Editing a nanobody against an archaeal AsnC/Lrp domain protein

The target was the transcription regulator AsnC/Lrp ligand binding domain-containing protein from a Thorarchaeota archaeon.

Target sequence: MSMPIVFVGIKTHPGQSDAVRDALSSREEVRSICKLYAGQYDVVMVIEVPSLEKYHEFVACVLADHEGVIDFESFIAV

Starting nanobody binder, numbered sequentially along the chain: QVQLQESGGGLVQAGGSLRLSCAASGRTFRAYIMGWFRQAPGKEREFVAAISRGAGRTNYADSVKGRFTISRDNAKNTVYLQMNSLKPEDTAVYYCAAGLFTIFSEDYDYWGQGTQVTVSS

The two are predicted to dock like this:
């Protein structure tokens, strides 16, 4: 049974990186998360999901709906 | 799942402009990176443009840079391709695509049926 691991870079609205990190850190899918000091992203996290279908659900329901999130990119690993 | 339908293709003279639209139906359009590809007769399908989920980043093929603009309206579940300064070499079937990863990926999961663009000299 394969458990995809996904690296996610998140761009947040100004002043929202703490709120986004805190909201996401409570999710069971999130294995680690931290704020970034500088660069293209404000928050980076590693998530573990049981399938690509569950990955789609997480991004649609959690990331895409979060008001503090401007944009994000994901890199899937095996 | 997402279903994609392109529109806006047609015949246009060289130097002219067209705007393609791609309407998405189904769930979670805003969760997808959107792209445009094209395929001319007898050629391989080629990348044209891509836009990130929040529209903050874009990627273009060198052959269309400065002439084409990709955009999206997440409230309308629609992605657009504004094509200016059209050349006969732009003649192709244009496909809309939706992907899950980055704007630099060529692996897109969902594809439209295509819309024909013909540029006459």
């Amino acid at each position: 049974m394969s458990m995809p691991i996904v690296f996610v870079g998140i761009k947040t609205h100004p002043g929202q990186s703490d709120a986004v990190r805190d909201a996401l850190s409570s999710r069971e899918e999130v294995r680690s998360i931290c704020k970034l000091y500088a660069g293209q992203y404000d928050v980076v996290m590693v998530i573990e999901v049981p399938s690509l279908e569950k990955y789609h659900e997480f991004v649609a329901c959690v990331l895409a709906d979060h008001e503090g999130v401007i944009d994000f990119e994901s890199f899937i690993a095996v | 799942q997402v279903q994609l339908q392109e529109s806006g293709g047609g015949l246009v003279q060289a130097g002219g402009s067209l705007r393609l639209s791609c309407a998405a139906s189904g769930r979670t359009f805003r969760a997808y990176i959107m792209g445009w590809f094209r395929q001319a007769p007898g050629k391989e399908r080629e990348f044209v443009a891509a836009i990130s989920r929040g529209a903050g980043r874009t990627n273009y093929a060198d052959s269309v840079k400065g002439r084409f603009t990709i955009s999206r309206d997440n409230a309308k579940n629609t992605v657009y391709l504004q094509m200016n300064s059209l050349k006969p070499e732009d003649t192709a079937v244009y496909y809309c695509a939706a992907g899950l990863f980055t704007i630099f990926s060529e692996d897109y999961d969902y594809w439209g049926q295509g819309t024909q663009v013909t540029v006459s000299s």

Every structure and binding effect described here is a computed prediction, and none was measured.

The first step, Arg53→Gln in the binder's CDR2, gave stronger predicted binding than the starting design and became the reference, the design to edit and compare against. Glutamine kept arginine's main-chain hydrogen bond to target Asp71 and its packing against target Phe72, but gave up a bond to the Phe72 backbone. Binder Tyr32 settled against target His56, while binder Arg57 and Leu100 each lost a hydrogen bond. The contacts did not clearly explain the gain.

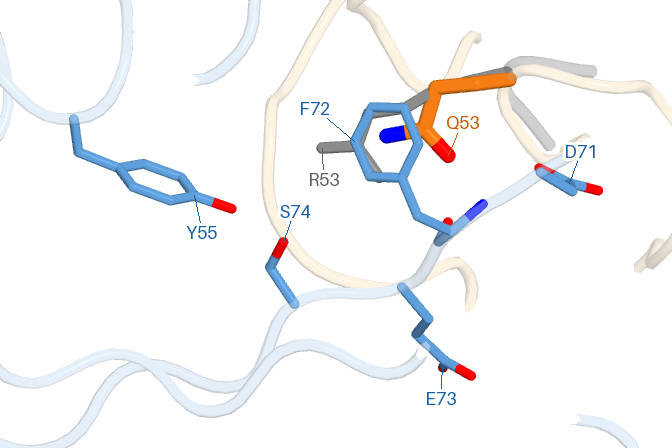
Arg53→Gln is shown near target Asp71 and Phe72, with the old side chain gray, the new one orange and target residues blue. These views use one predicted model apiece and draw its polar contacts as dashes; the description keeps to bonds found in a majority of the models.

The complex bearing Tyr32→Lys in CDR1 was predicted to be far looser than the reference. The tyrosine had both packed against and hydrogen-bonded to His56 on a target helix. With lysine, no reliable binding arrangement emerged, perhaps because a flexible, positively charged chain was a poor substitute for a ring beside that histidine.

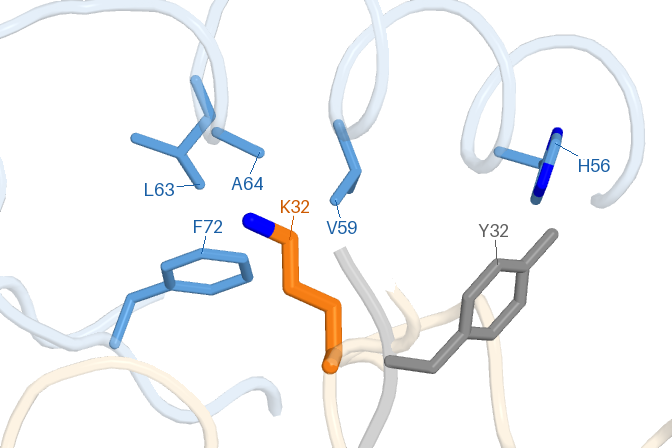
Tyr32→Lys is laid onto the reference pose near target His56 and Val59.

Together, Ala31→Val and Gln53→Ile fell far short of the reference in predicted binding. Binder Ala31 had rested on target Ala60, and Gln53 on target Phe72. Both replacements branch close to the backbone and might have crowded these contacts, but the variant could not be placed with confidence, and neither edit was tested alone.

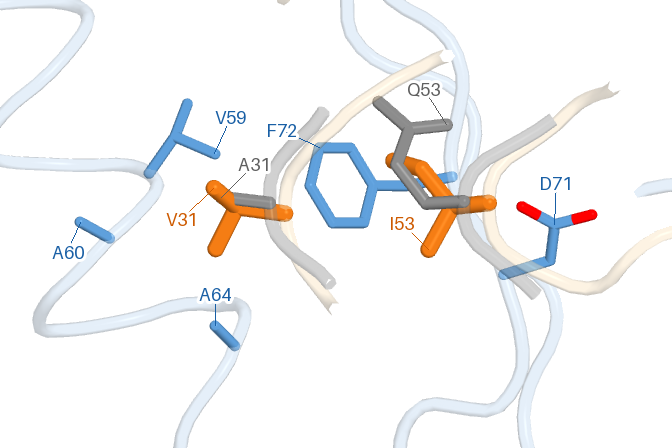
Ala31→Val and Gln53→Ile are shown with target Ala60, Asp71 and Phe72.

When Arg27→Glu and Phe101→Arg were made, the binder was expected to bind much worse, and its position became uncertain. Arg27 in CDR1 had held no steady contact, whereas Phe101 in CDR3 had paired backbone to backbone with target Ser74 and packed on target Ile76. Putting a charge against that isoleucine was the more obvious suspect, although the charge reversal at 27 could also have mattered.

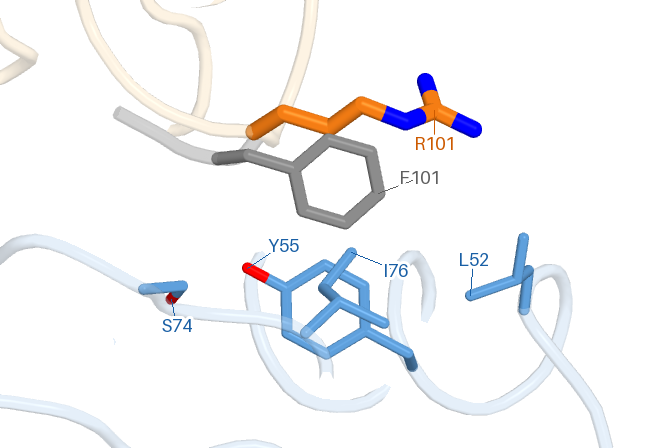
Phe101→Arg is shown among target Tyr55, Ser74 and Ile76.

Phe101→Leu with Thr102→Asn gave stronger predicted binding, and both edits were carried forward. Leucine preserved the Ser74 pairing and Ile76 contact and also reached target Tyr55. Asparagine lay against target Glu73 and Phe75, as threonine had, and added a hydrogen bond to the Ser74 backbone. Binder Gln53, Gly54 and Leu100 gained hydrogen bonds too, while CDR1 lost some contact with the helical surface. A closer fit along the target's strand may have outweighed that loss.

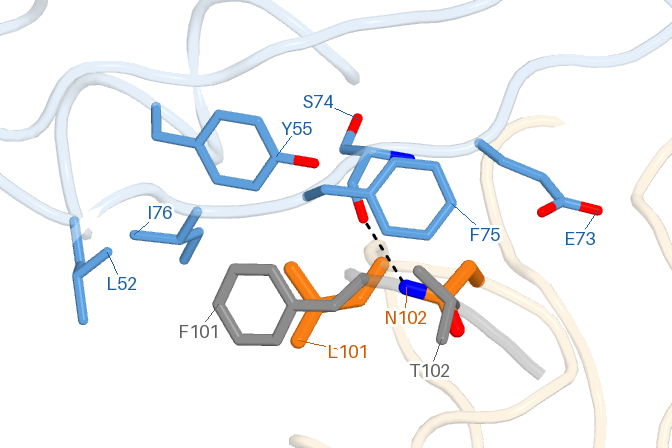
Phe101→Leu and Thr102→Asn are shown beside target Tyr55 and the strand from Glu73 to Ile76.

With Arg57→Tyr and Asn102→Gln, the complex was likely to be far looser, and no dependable structure resulted. Arg57 in CDR2 had formed a salt bridge with target Glu73 and a hydrogen bond with target Tyr41. Tyrosine could not supply that charge, and glutamine's extra carbon may have displaced the amide that bonded to target Ser74.

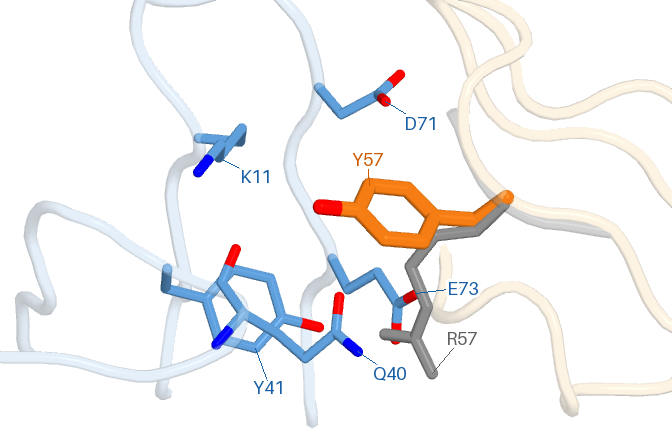
Arg57→Tyr is laid onto the reference pose near target Gln40, Tyr41 and Glu73.

The pair Gln53→Arg and Arg57→Ser underperformed the reference in the prediction. The restored Arg53 made the same contacts as glutamine, but Ser57 traded the Glu73 salt bridge and Tyr41 bond for a hydrogen bond to target Gln40. CDR1 gained contacts, including a salt bridge from binder Arg30 to target Asp65, while binder Arg30 and Gly54 lost bonds to the target backbone. Losing the charge at 57 plausibly hurt, but arginine at 53 had already fared worse than glutamine.

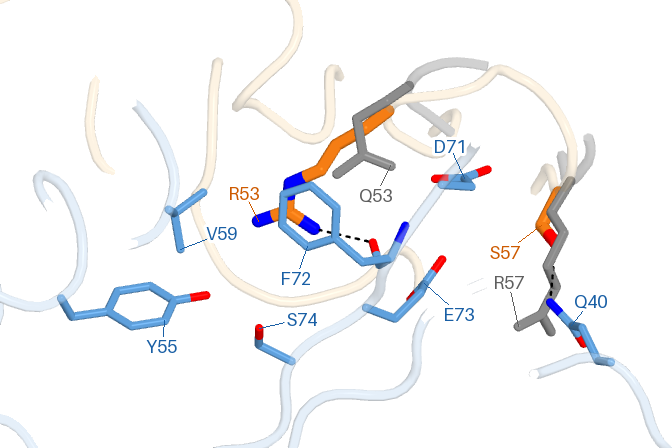
Gln53→Arg and Arg57→Ser are shown with target Gln40, Asp71, Phe72 and Glu73.

Once Gly56→Thr and Phe104→Tyr were made, the binder was expected to bind better, and this became the reference. Gly56 in CDR2 had offered target Asp71 only a main-chain hydrogen bond. Threonine kept it and added packing and another bond, as suits a small hydroxyl side chain beside a carboxylate. Tyr104 in CDR3 merely grazed target Glu73. Elsewhere, binder Ala31 regained target Ala60, while Gln53 and Gly54 each lost a bond. The contacts pointed toward threonine, though the edits were not separated.

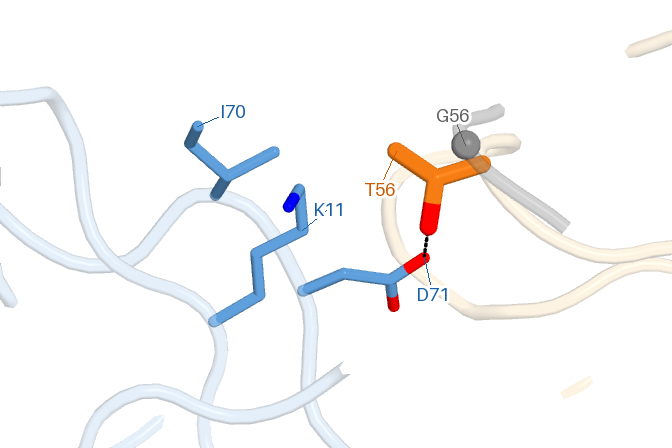
Gly56→Thr is shown near target Lys11, Ile70 and Asp71.

Gly54→Tyr with Leu101→Phe gave far weaker predicted binding and no trustworthy placement. Binder Gly54 had bonded through its main chain to target Asp71, and Leu101 had lain on target Ile76. Since earlier designs had accommodated Phe101, a bulky ring replacing the CDR2 glycine seemed the likelier difficulty.

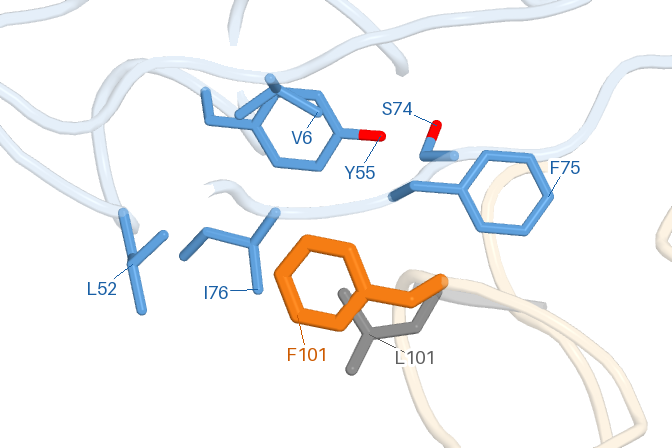
Leu101→Phe is shown among target Tyr55, Ser74 and Ile76.

The complex carrying Arg30→His and Asp109→Glu was likely about as tight as the reference, so neither edit was kept. Binder Arg30 had bonded to the backbone of target Ala64, Val69 and Ile70. Histidine instead packed on Ala64 and hydrogen-bonded to target Asp65, apparently a fair exchange. Binder residue 109 stayed peripheral, brushing target Leu52 instead of His56.

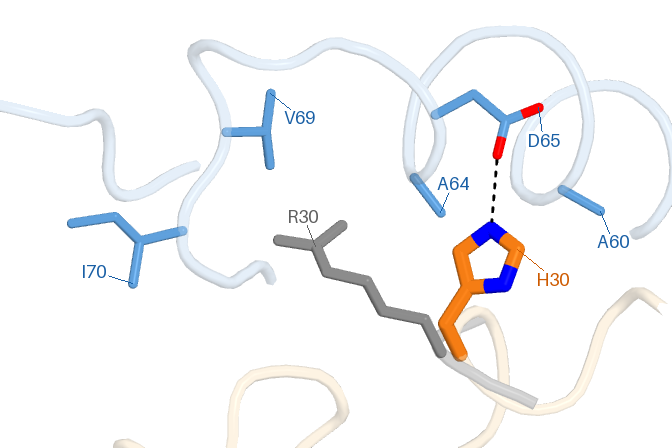
Arg30→His is shown with target Ala64, Asp65, Val69 and Ile70.

Ile33→Val and Ile103→Val together outperformed the reference in predicted binding and were adopted. Each removed a single carbon at the margin of the interface. Binder residue 33 had no steady target contact before or after, and 103 still only skimmed target Glu73. Binder Arg57 gained packing against target Tyr41. The loops may have settled differently, but direct contacts explained little.

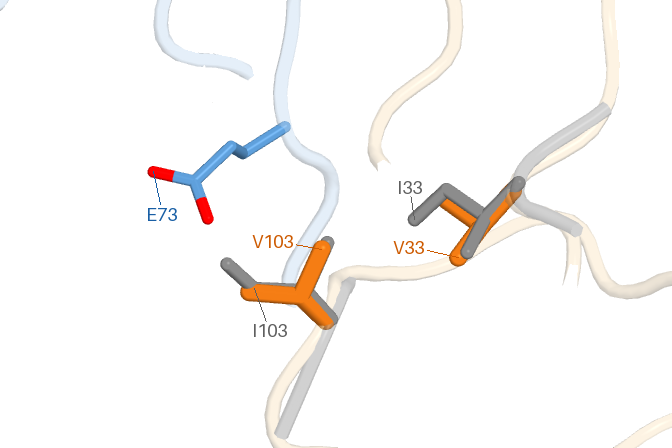
Ile33→Val and Ile103→Val are shown with target Glu73.

With Gly54→Arg and Tyr104→Phe in place, the binder was expected to bind much worse. Yet Arg54 kept its main-chain bond to target Asp71, packed on Ile70 and Asp71, and bonded to the backbone of target Ala64, Val69 and Ile70. Binder Arg30 lost its own bond to Ala64, suggesting that the arginines competed for one site. Residue 104 lost its hydroxyl and remained marginal. The added contacts had not made a better design.

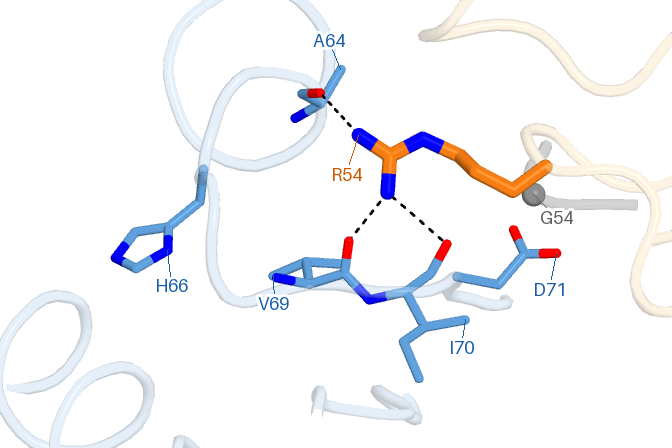
Gly54→Arg is shown with target Ala64, Val69, Ile70 and Asp71.

Arg30→Ser with Gln53→Arg gave far weaker predicted binding. Serine scarcely reached target Ala64, losing arginine's backbone bond there and its salt bridge to target Asp65. Arg53 reproduced glutamine's contacts. Binder Ser52 and Val103 gained contacts with target Glu73, while Arg57 lost its packing on Tyr41. Serine was probably too short, although the reversion at 53 may have contributed.

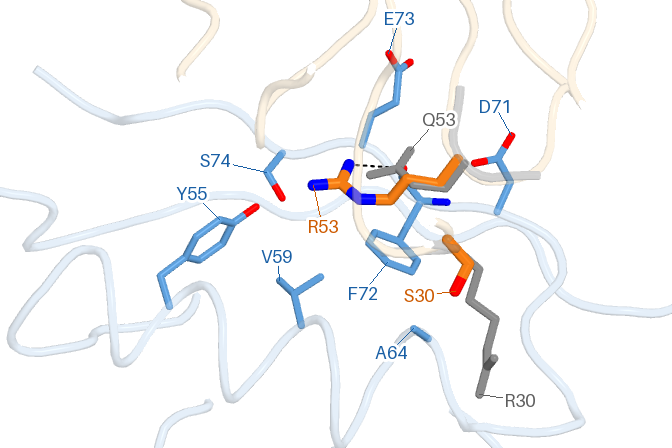
Arg30→Ser and Gln53→Arg are shown with target Ala64, Asp71 and Phe72.

The complex bearing Arg30→Pro and Gly54→Thr was predicted to be far looser, and its arrangement was unresolved. Proline lacked arginine's donors for target Ala64 and Asp65 and would have constrained CDR1. Threonine put a branched side chain where glycine had approached target Asp71. Either could have been responsible.

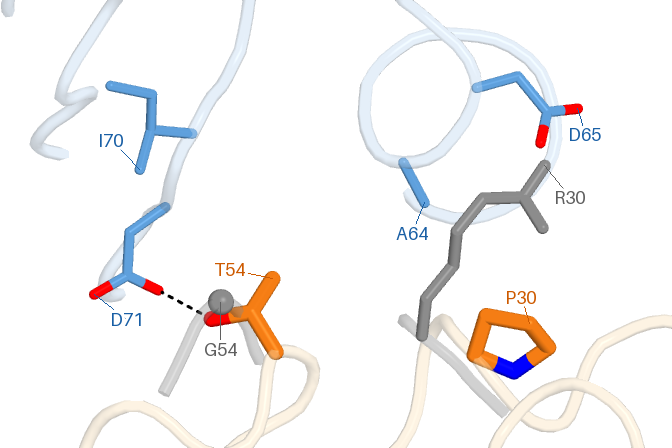
Arg30→Pro and Gly54→Thr are shown near target Ala64, Asp65, Ile70 and Asp71.

The combination of Thr56→Tyr and Asn102→Thr fell far below the reference in predicted binding. Tyrosine packed on target Lys11 and Asp71 and kept the main-chain bond, but lost threonine's additional bond to Asp71. Thr102 still touched target Glu73 and Phe75 but no longer bonded to Ser74, and binder Leu101 lost its backbone pairing there as well. Packing apparently could not replace these hydrogen bonds.

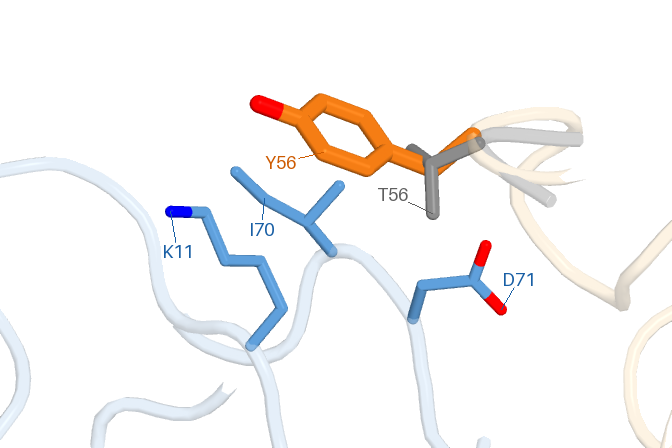
Thr56→Tyr is shown near target Lys11, Ile70 and Asp71.

After Tyr32→His and Leu101→Thr, the binder was expected to bind about equally well, and the reference stood. His32 held no steady contact with target His56. Thr101 retained the pairing with target Ser74 and packing on Ile76, although binder Leu100 and Asn102 lost their packing on Tyr55 and Phe75. The contacts did not explain why these losses cost so little. They also suggested that Lys32 had done more harm than simply removing the His56 contact.

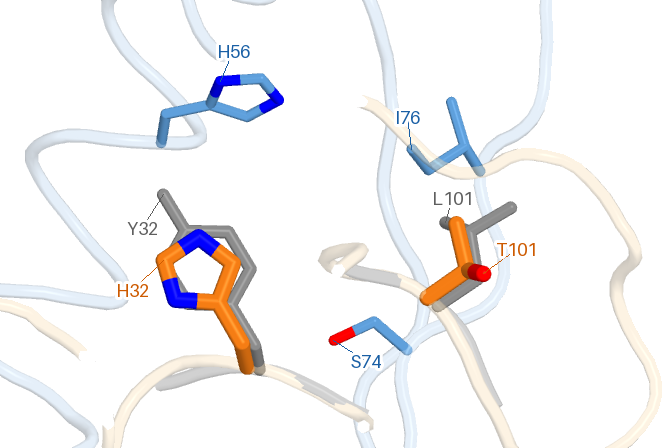
Tyr32→His and Leu101→Thr are shown with target His56, Ser74 and Ile76.

Asn102→Ser alone gave weaker predicted binding. Serine still lay against target Glu73 but lost both the Phe75 packing and the bond to the Ser74 backbone. This isolated a contribution from asparagine, whose amide seemed to have the reach for both.

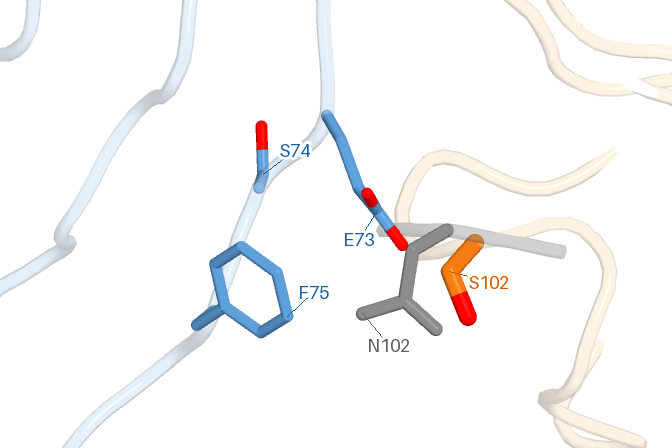
Asn102→Ser is shown beside target Glu73, Ser74 and Phe75.

The complex with Ser52→Asn and Leu101→His was likely to be far looser, and the binder could not be positioned reliably. Ser52 in CDR2 had hydrogen-bonded to target Asp71, and a larger amide may not have fitted there. Histidine also brought a polar ring to the contact with target Ile76. The two effects could not be separated.

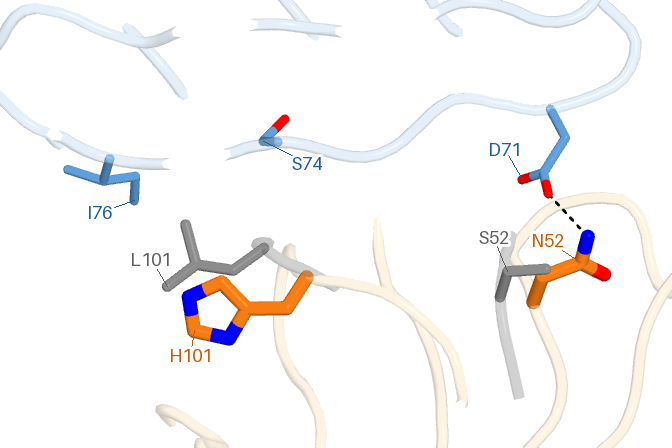
Ser52→Asn and Leu101→His are shown with target Asp71, Ser74 and Ile76.

The best design overall was the reference established in step 11, carrying Ile33→Val, Arg53→Gln, Gly56→Thr, Phe101→Leu, Thr102→Asn, Ile103→Val and Phe104→Tyr. It was predicted to bind far better than the start, with moderate confidence in its modelled interface.

Final sequence: QVQLQESGGGLVQAGGSLRLSCAASGRTFRAYVMGWFRQAPGKEREFVAAISQGATRTNYADSVKGRFTISRDNAKNTVYLQMNSLKPEDTAVYYCAAGLLNVYSEDYDYWGQGTQVTVSS

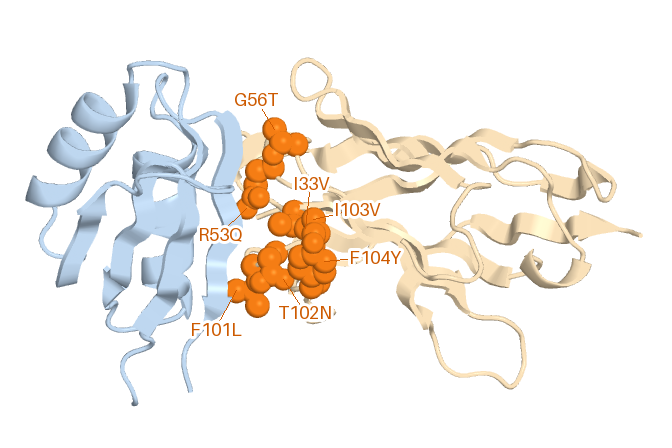
The whole final complex is shown with the target pale blue, the binder pale orange and side chains that differ from the start as orange spheres.

The predictions favored a binder that followed the target's strand from Asp71 to Ile76 with well-placed hydrogen bonds. Around target Asp71, that meant small residues in CDR2: Ser52, Gly54 and Thr56. Binder Gln53 was preferred to arginine against target Phe72, and Arg57 supplied a positive charge for target Glu73. In CDR3, residue 101 paired with the target's Ser74 backbone and covered Ile76, using leucine or, in one combination, threonine. Binder Asn102 bonded to Ser74 while packing on Glu73 and Phe75.

On the helical side, the favored designs placed binder Leu100 against target Tyr55 and His56, Ala31 against Ala60, and a long or ring-shaped hydrogen-bond donor, arginine or histidine, at 30 near Ala64 and Asp65. Tyrosine or histidine was tolerated at binder position 32.

The clearest things to avoid, each tested alone, were lysine at binder position 32 and serine at 102. Paired edits argued more tentatively against enlarging 31, 52, 54 or 56, placing isoleucine at 53, removing the charge at 57, using serine or proline at 30, and putting arginine or histidine at 101.